# Changes to an antibody Fv designed against ribonuclease VapC

The target is ribonuclease VapC from Actinomycetes: MTTTSIPVAIGDTSGLIAFFNADDKHHAAARATIASIGHLVVSPCILAELDYLLATRKGPHVSNPILGYIASRVASGRWEVPGIGPMLPAVHAVLQDYPGIGLADATNVVLAREFRTNAIVTLDWKHFRMIRPLTPHEAFHMLPGD

The starting Fv, numbered sequentially along each chain: VH: QVQLQQSGAELVRPGTSVKISCKASGYNFKKFLTGWVKQRPGHGLEWIGDILPKNGSTNYNEKFKGKATLTADTSSSTAYMQLSSLTSEDSAVYFCATDQFYDEYWGQGTTLTVSS VL: DIQMTQSSSSFSVSLGDRTTITCKASEDITTKLAWFQQKPGNAPRLLISGASNLETGVPSRFSGSGSGKDYTLSITSLQTEDVATYYCQQSLGGTDTFGGGTKLEIK

Computed backbone of the complex, before any changes:
Amino acid sequence: MTTTSIPVAIGDTSGLIAFFNADDKHHAAARATIASIGHLVVSPCILAELDYLLATRKGPHVSNPILGYIASRVASGRWEVPGIGPMLPAVHAVLQDYPGIGLADATNVVLAREFRTNAIVTLDWKHFRMIRPLTPHEAFHMLPGD
Amino acid sequence: QVQLQQSGAELVRPGTSVKISCKASGYNFKKFLTGWVKQRPGHGLEWIGDILPKNGSTNYNEKFKGKATLTADTSSSTAYMQLSSLTSEDSAVYFCATDQFYDEYWGQGTTLTVSS
Amino acid sequence: DIQMTQSSSSFSVSLGDRTTITCKASEDITTKLAWFQQKPGNAPRLLISGASNLETGVPSRFSGSGSGKDYTLSITSLQTEDVATYYCQQSLGGTDTFGGGTKLEIK
Repeated sequence: MTTTSIPVAIGDTSGLIAFFNADDKHHAAARATIASIGHLVVSPCILAELDYLLATRKGPHVSNPILGYIASRVASGRWEVPGIGPMLPAVHAVLQDYPGIGLADATNVVLAREFRTNAIVTLDWKHFRMIRPLTPHEAFHMLPGD
Repeated sequence: QVQLQQSGAELVRPGTSVKISCKASGYNFKKFLTGWVKQRPGHGLEWIGDILPKNGSTNYNEKFKGKATLTADTSSSTAYMQLSSLTSEDSAVYFCATDQFYDEYWGQGTTLTVSS
Repeated sequence: DIQMTQSSSSFSVSLGDRTTITCKASEDITTKLAWFQQKPGNAPRLLISGASNLETGVPSRFSGSGSGKDYTLSITSLQTEDVATYYCQQSLGGTDTFGGGTKLEIK
């Protein structure tokens, strides 16, 4: 793994839930996967989804420190939460190709192109199997366990 | 106007094979998964597997590996499920369904009766 | 595989009352959960996707909630047309898994 580490990957909600939740079956795999990624890109849409799900399930005493963790990773340059305004026309085009995937997934598809990667940290393997990357790749590389 | 039209009821003998069809219309058939579900009388719903017609990739419930074979013909927008080595345990209603992320559309069901 | 458990196989509920049907996943499915209604002789009908999103044409007396491993379908003001079997389905990961179903009857 260390000799084949992924330079850049896009973070999806289910993968980040596994990363932060020690009780998740996939926690250890998500921790190892994200540790091997050089730069993790998390859209503002995913950040909002993550916060909502953690606050709903665990409360703000859990969700607020997780935002603090993310903020420290962004400050160090290991993670990034990019602005998405300039890419909204491309996000809209993806939604026209896949009307049911929703804004967050469509944004991740466009971010994968913008960061020149097919790597997505997600457990939503069924839905990303149907979505074609905007890069020349034939399919997304879903982590962990793809 | 998404529609999935399944082939008619089948009455077959044990040990034979059967192929059930599912003809799609009203959407881009090759872009979306077509899944198959078994329902026996008095039992719930069992997912059999799915296929992505664009590239023919399949994913199966382990229980149905070796029993079910999923194929798709993109030129006719038709998915197929072949069931082999039929036994009375295979007598059920079989549904196809298309997964369109947050919408799902189902065929009408195909009743299979395996009887001597 | 992710297992889905519906703890009650059937309910008898009075007309006009509220009822809830529960579904538990063996692991966190991050709201990747659907609820289906099935009447005898028919295909399942999607009621709720994404744990809480009501499908077009489904009466507003149906609602869904939950996160993590625990999910609930609520039906308020139960009507005779609501007599059916209700299934939850998870769609996280590479497989779809259904709960065992809960049959709803009017007493």

All structures and effects on binding here are computed predictions, not measurements.

## Heavy-chain S57Q and light-chain E27D

Heavy-chain S57Q with light-chain E27D: no real change in predicted binding. In CDR-H2, S57 hydrogen-bonds to target R129 through both its backbone and its side chain, and glutamine keeps only the backbone bond. In CDR-L1, E27 forms a salt bridge with target K25 and a hydrogen bond to H26, whereas the shorter aspartate just rests against K25.

The lost bonds may be worth little, or new contacts from heavy-chain D99 to target H127 and M130 may offset them. Neither change is kept.

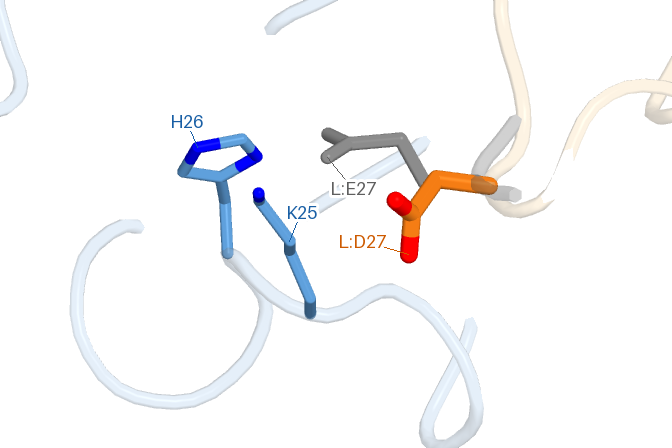
Light-chain E27D beside target K25 and H26, with the old side chain in gray, the new one in orange and target residues in blue. In every panel, a dashed line is a polar contact in that particular model; the description keeps to bonds found in a majority of the models.

## Heavy-chain S57E

The heavy-chain S57E mutation is predicted to leave affinity about where it was. A glutamate next to target R129 could in principle form a salt bridge, but this one only grazes the arginine, and both of the serine's hydrogen bonds disappear. Position 57 therefore seems to contribute little. The parent sequence keeps its serine.

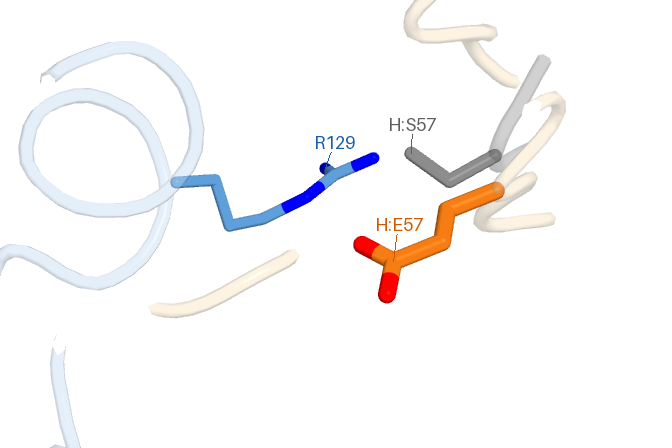
Heavy-chain S57E beside target R129.

## Heavy-chain F101L and Y102V

Swapped into the parent sequence, heavy-chain F101L and Y102V severely impair modelled binding. In CDR-H3, F101 lies against a largely hydrophobic patch made of target Y98, G100, I101, H127, M130 and I131. Leucine reaches much of it but loses H127 and I131. Next door, valine touches target P99 where the tyrosine touched G100.

Poorer filling of the patch is a plausible cause, though this mutant cannot separate the two changes. Both are dropped.

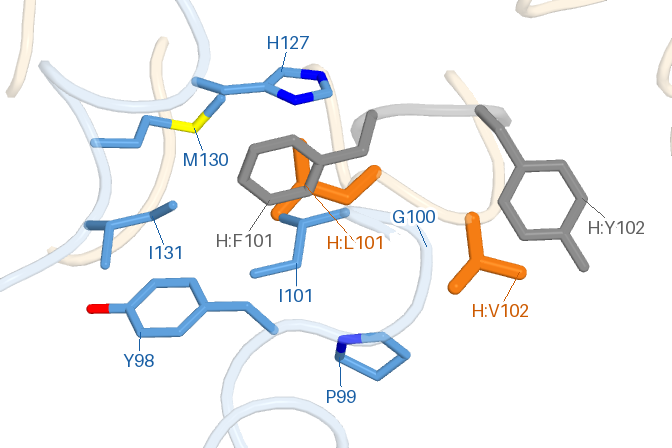
Heavy-chain F101L and Y102V with target Y98, P99, G100, I101, H127, M130 and I131.

## Light-chain E27G and G93D

With light-chain E27G and G93D, predicted binding holds steady. Glycine at 27 gives up the bonds to target K25 and H26, although the backbone of light-chain D1 picks up a hydrogen bond to K25. In CDR-L3, D93 retains the glycine's backbone-to-backbone bond with target L123 and adds contact with W125.

A main-chain bond needs no particular side chain, which may be why it survives. The parent sequence stays as it is.

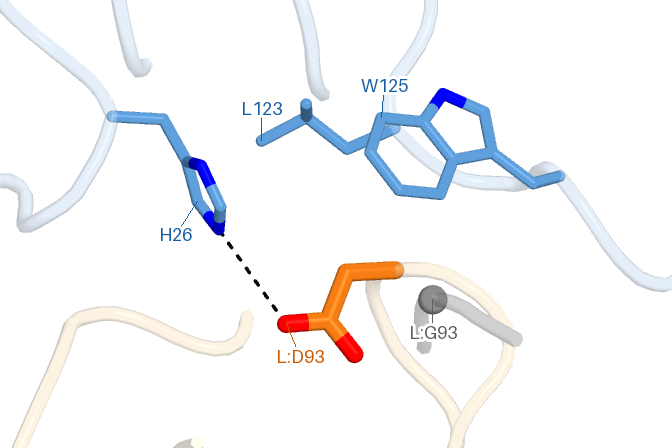
Light-chain G93D near target H26, L123 and W125.

## Heavy-chain D50Y and D99L

Heavy-chain D50Y and D99L together probably impair binding badly. In the parent sequence, D50 of CDR-H2 forms a salt bridge with target R129, and D99 of CDR-H3 forms one with K126. The mutant cannot be placed reliably on the target, so there are no new contacts to read.

Both target residues are positively charged and helical, and replacing their acidic partners with uncharged side chains likely leaves those charges poorly compensated. Either change could be responsible, and neither is kept.

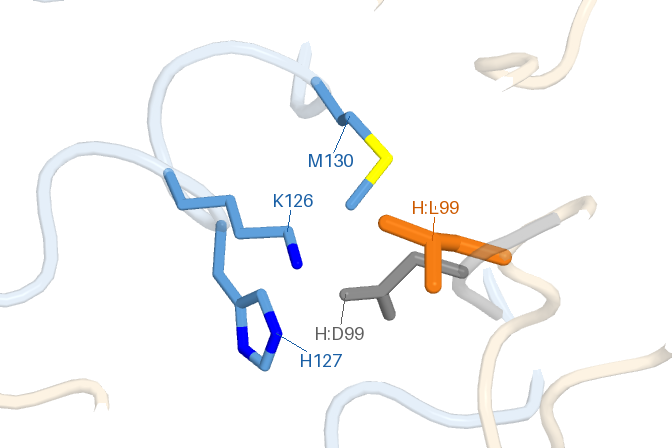
Heavy-chain D99L, laid onto the parent's pose, with target K126, H127 and M130.

## Heavy-chain K54R

Heavy-chain K54R: a better binder, as modelled. The CDR-H2 lysine only brushes target R132. Arginine lies against R132, hydrogen-bonds to the backbone of target M130 and E138, and forms a salt bridge with E138.

The charge is unchanged, so the gain probably comes from the longer reach and extra hydrogen-bond donors of the guanidinium group. These apparently outweigh sitting close to the like charge of R132. K54R joins the parent sequence.

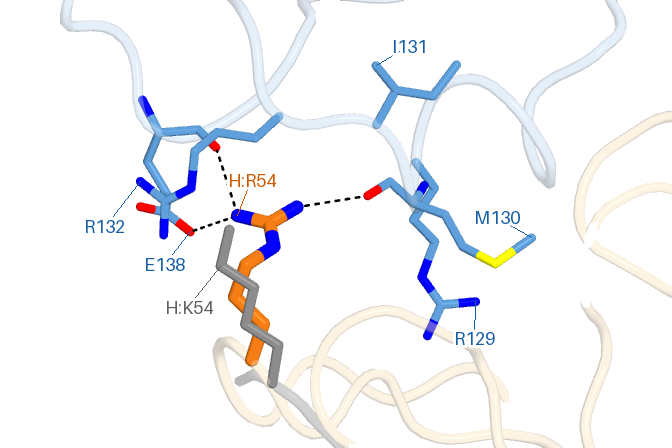
Heavy-chain K54R with target M130, R132 and E138.

## Heavy-chain L52I and F101A

The heavy-chain L52I and F101A mutations compromise predicted affinity. In CDR-H2, isoleucine keeps the leucine's contact with target M130 and adds R129. Alanine at 101 retains only target G100 from the whole patch that the phenyl ring covered.

The missing ring is the likelier culprit, although it is not tested alone. The contacts do not explain why this pair costs less than F101L with Y102V. Both changes are discarded.

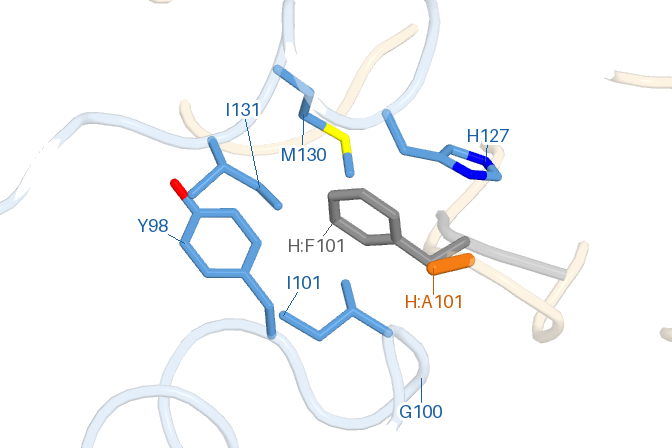
Heavy-chain F101A with target Y98, G100, I101, H127, M130 and I131.

## Light-chain G94Q

Introduced into the parent sequence, light-chain G94Q does not appreciably alter computed binding. This CDR-L3 glycine sits just within reach of target W125, and glutamine settles against the tryptophan. Heavy-chain K31 also gains a salt bridge with target D97. There is evidently room for a side chain at 94, but the added contacts bring no clear benefit, and glycine stays.

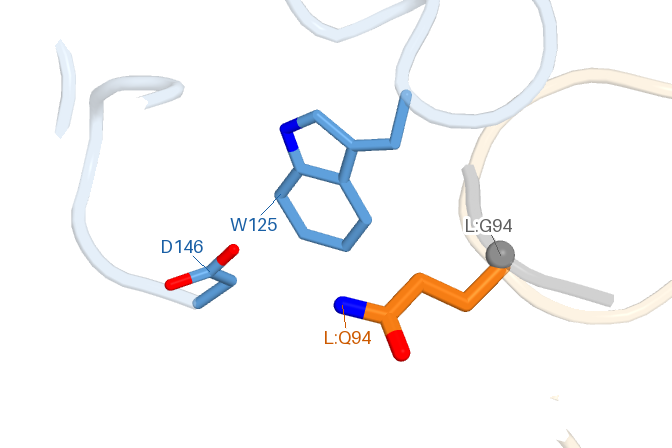
Light-chain G94Q near target W125 and D146.

## Heavy-chain R54G and D99F

With heavy-chain R54G and D99F, predicted binding weakens sharply, and no trustworthy complex emerges. Glycine removes the side chain that reached target M130, R132 and E138, while phenylalanine puts a bulky, nonpolar ring where an acid paired with target K126.

Both mutants lacking D99 fare very poorly, which suggests that it matters, but each carries a second change that could account for the loss. The parent sequence is retained.

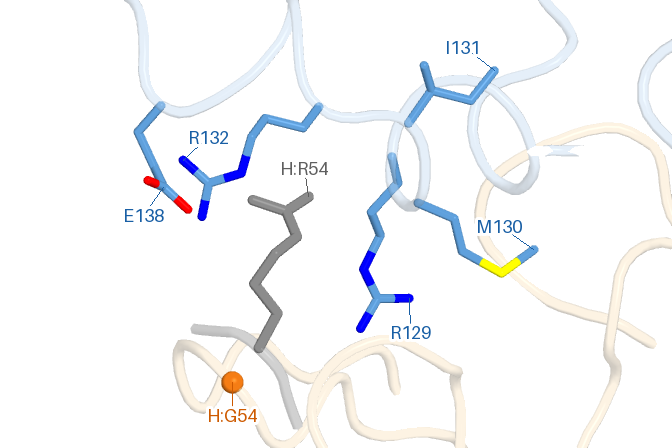
Heavy-chain R54G, laid onto the parent's pose, with target M130, R132 and E138.

## Heavy-chain Y102R

Heavy-chain Y102R is expected to improve binding. In the current parent sequence, the tyrosine leans on target H127. Arginine lies against the loop residue G100 instead, and heavy-chain D99 gains contact with target M130.

No new salt bridge or hydrogen bond appears, so the contacts do not readily explain the gain. Position 102 does not seem to need an aromatic ring, though whether it tolerates valine remains open. Y102R is carried forward.

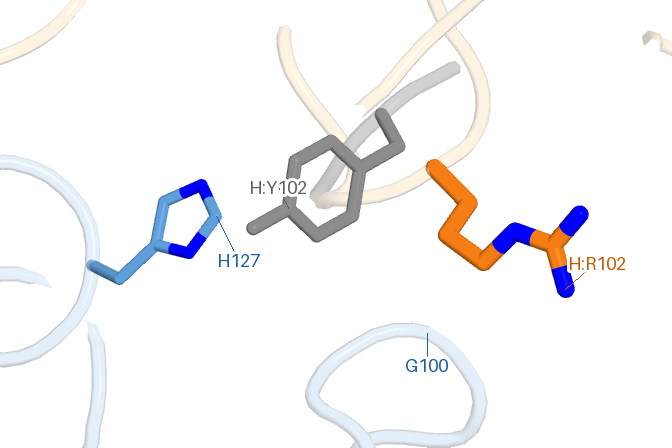
Heavy-chain Y102R with target G100 and H127.

## Heavy-chain K31S

Heavy-chain K31S: a much worse binder in the prediction. From CDR-H1, the lysine hydrogen-bonds to the backbone of target D97 and lies along Y98. Serine makes only glancing contact with Y98 and M130.

The Fv also shifts on the target. Heavy-chain R54 loses its contact with target R132 and its bond to the E138 backbone, and heavy-chain S57 loses a hydrogen bond to R129. The long lysine thus appears to help position the neighbouring CDR-H2 loop as well, and it stays.

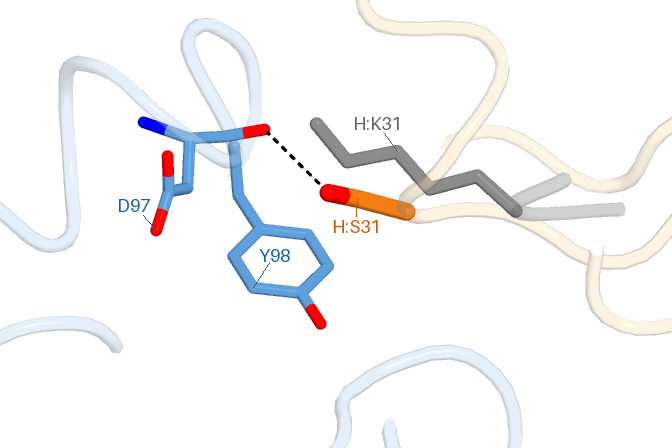
Heavy-chain K31S with target D97 and Y98.

## Heavy-chain D50Q

The heavy-chain D50Q mutation greatly reduces predicted affinity, leaving no dependable binding geometry. Glutamine can still form hydrogen bonds, but it is longer than aspartate and lacks the charge for a salt bridge with target R129.

This time the change at 50 comes alone, so the loss can be assigned to it. Together with the earlier tyrosine, it suggests that R129 needs a short acidic partner here. D50 is kept.

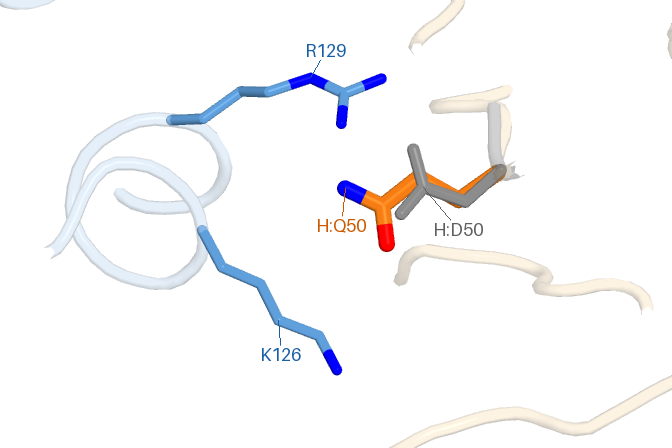
Heavy-chain D50Q, laid onto the parent's pose, with target K126 and R129.

## Light-chain G94R

Swapped into the parent sequence, light-chain G94R leaves modelled binding essentially unaltered. Glycine only skims target W125 and K126, and arginine rests against W125 much as glutamine did. Neither a neutral nor a positive side chain makes a clear difference, so the position looks permissive. The change is not kept.

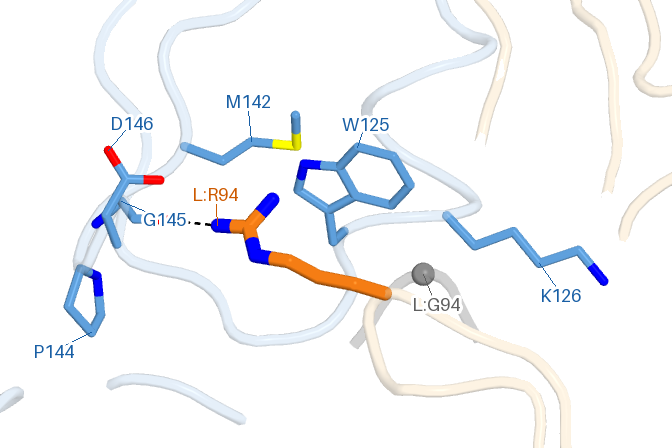
Light-chain G94R near target W125, K126 and D146.

## Heavy-chain F32Y and light-chain E27N

With heavy-chain F32Y and light-chain E27N, predicted binding improves. In CDR-H1, tyrosine preserves the phenylalanine's contact with target M130. Asparagine at 27 gives up the salt bridge to target K25 and the bond to H26, and instead nestles against D24 and K25, hydrogen-bonding to D24 and the K25 backbone. Elsewhere, heavy-chain K31 gains a salt bridge with target D97, light-chain D1 bonds to K25, and heavy-chain R54 loses its bond to the E138 backbone.

A neutral amide that both donates and accepts hydrogen bonds may suit this loop of mixed charges, but neither change is tested alone. Both are carried forward.

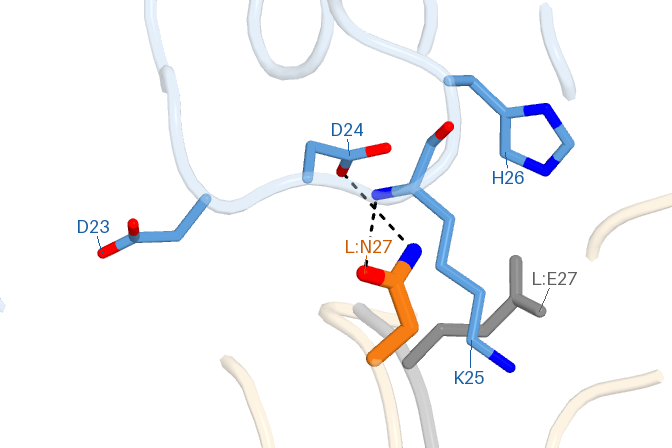
Light-chain E27N with target D23, D24, K25 and H26.

## The resulting Fv

The best design combines heavy-chain F32Y, K54R and Y102R with light-chain E27N. Its interface is confidently modelled, and it is predicted to bind far better than the starting Fv.

Its sequence is: VH: QVQLQQSGAELVRPGTSVKISCKASGYNFKKYLTGWVKQRPGHGLEWIGDILPRNGSTNYNEKFKGKATLTADTSSSTAYMQLSSLTSEDSAVYFCATDQFRDEYWGQGTTLTVSS VL: DIQMTQSSSSFSVSLGDRTTITCKASNDITTKLAWFQQKPGNAPRLLISGASNLETGVPSRFSGSGSGKDYTLSITSLQTEDVATYYCQQSLGGTDTFGGGTKLEIK

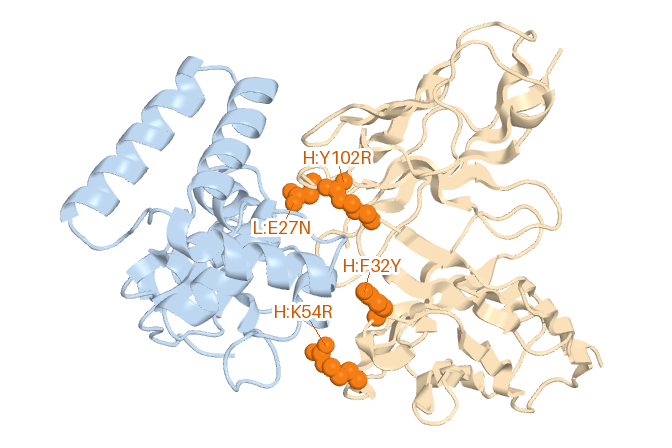
The final complex, with the target in pale blue, the binder in pale orange and side chains that differ from the start as orange spheres.

## What VapC wants from a binder

The predictions favor acids facing the target's basic helical residues: heavy-chain D50 for R129 and, less certainly, heavy-chain D99 for K126. They also favor a long, positive side chain at heavy-chain 31 to reach target D97 and Y98, and a large aromatic at heavy-chain 101 to cover the patch around target I101 and M130. Arginine is preferred over lysine at heavy-chain 54 and over tyrosine at 102. Heavy-chain Y32 and light-chain N27 are supported only as a pair.

On the light chain, D28, K32 and D96 form salt bridges with target R57, D124 and K126, respectively, but their importance is untested. Heavy-chain 57 and light-chain 93 and 94 accept the changes tried without a predicted gain. The changes to avoid are those that remove the charge at heavy-chain 50 or shorten K31, and probably those that make D99 hydrophobic or shrink F101.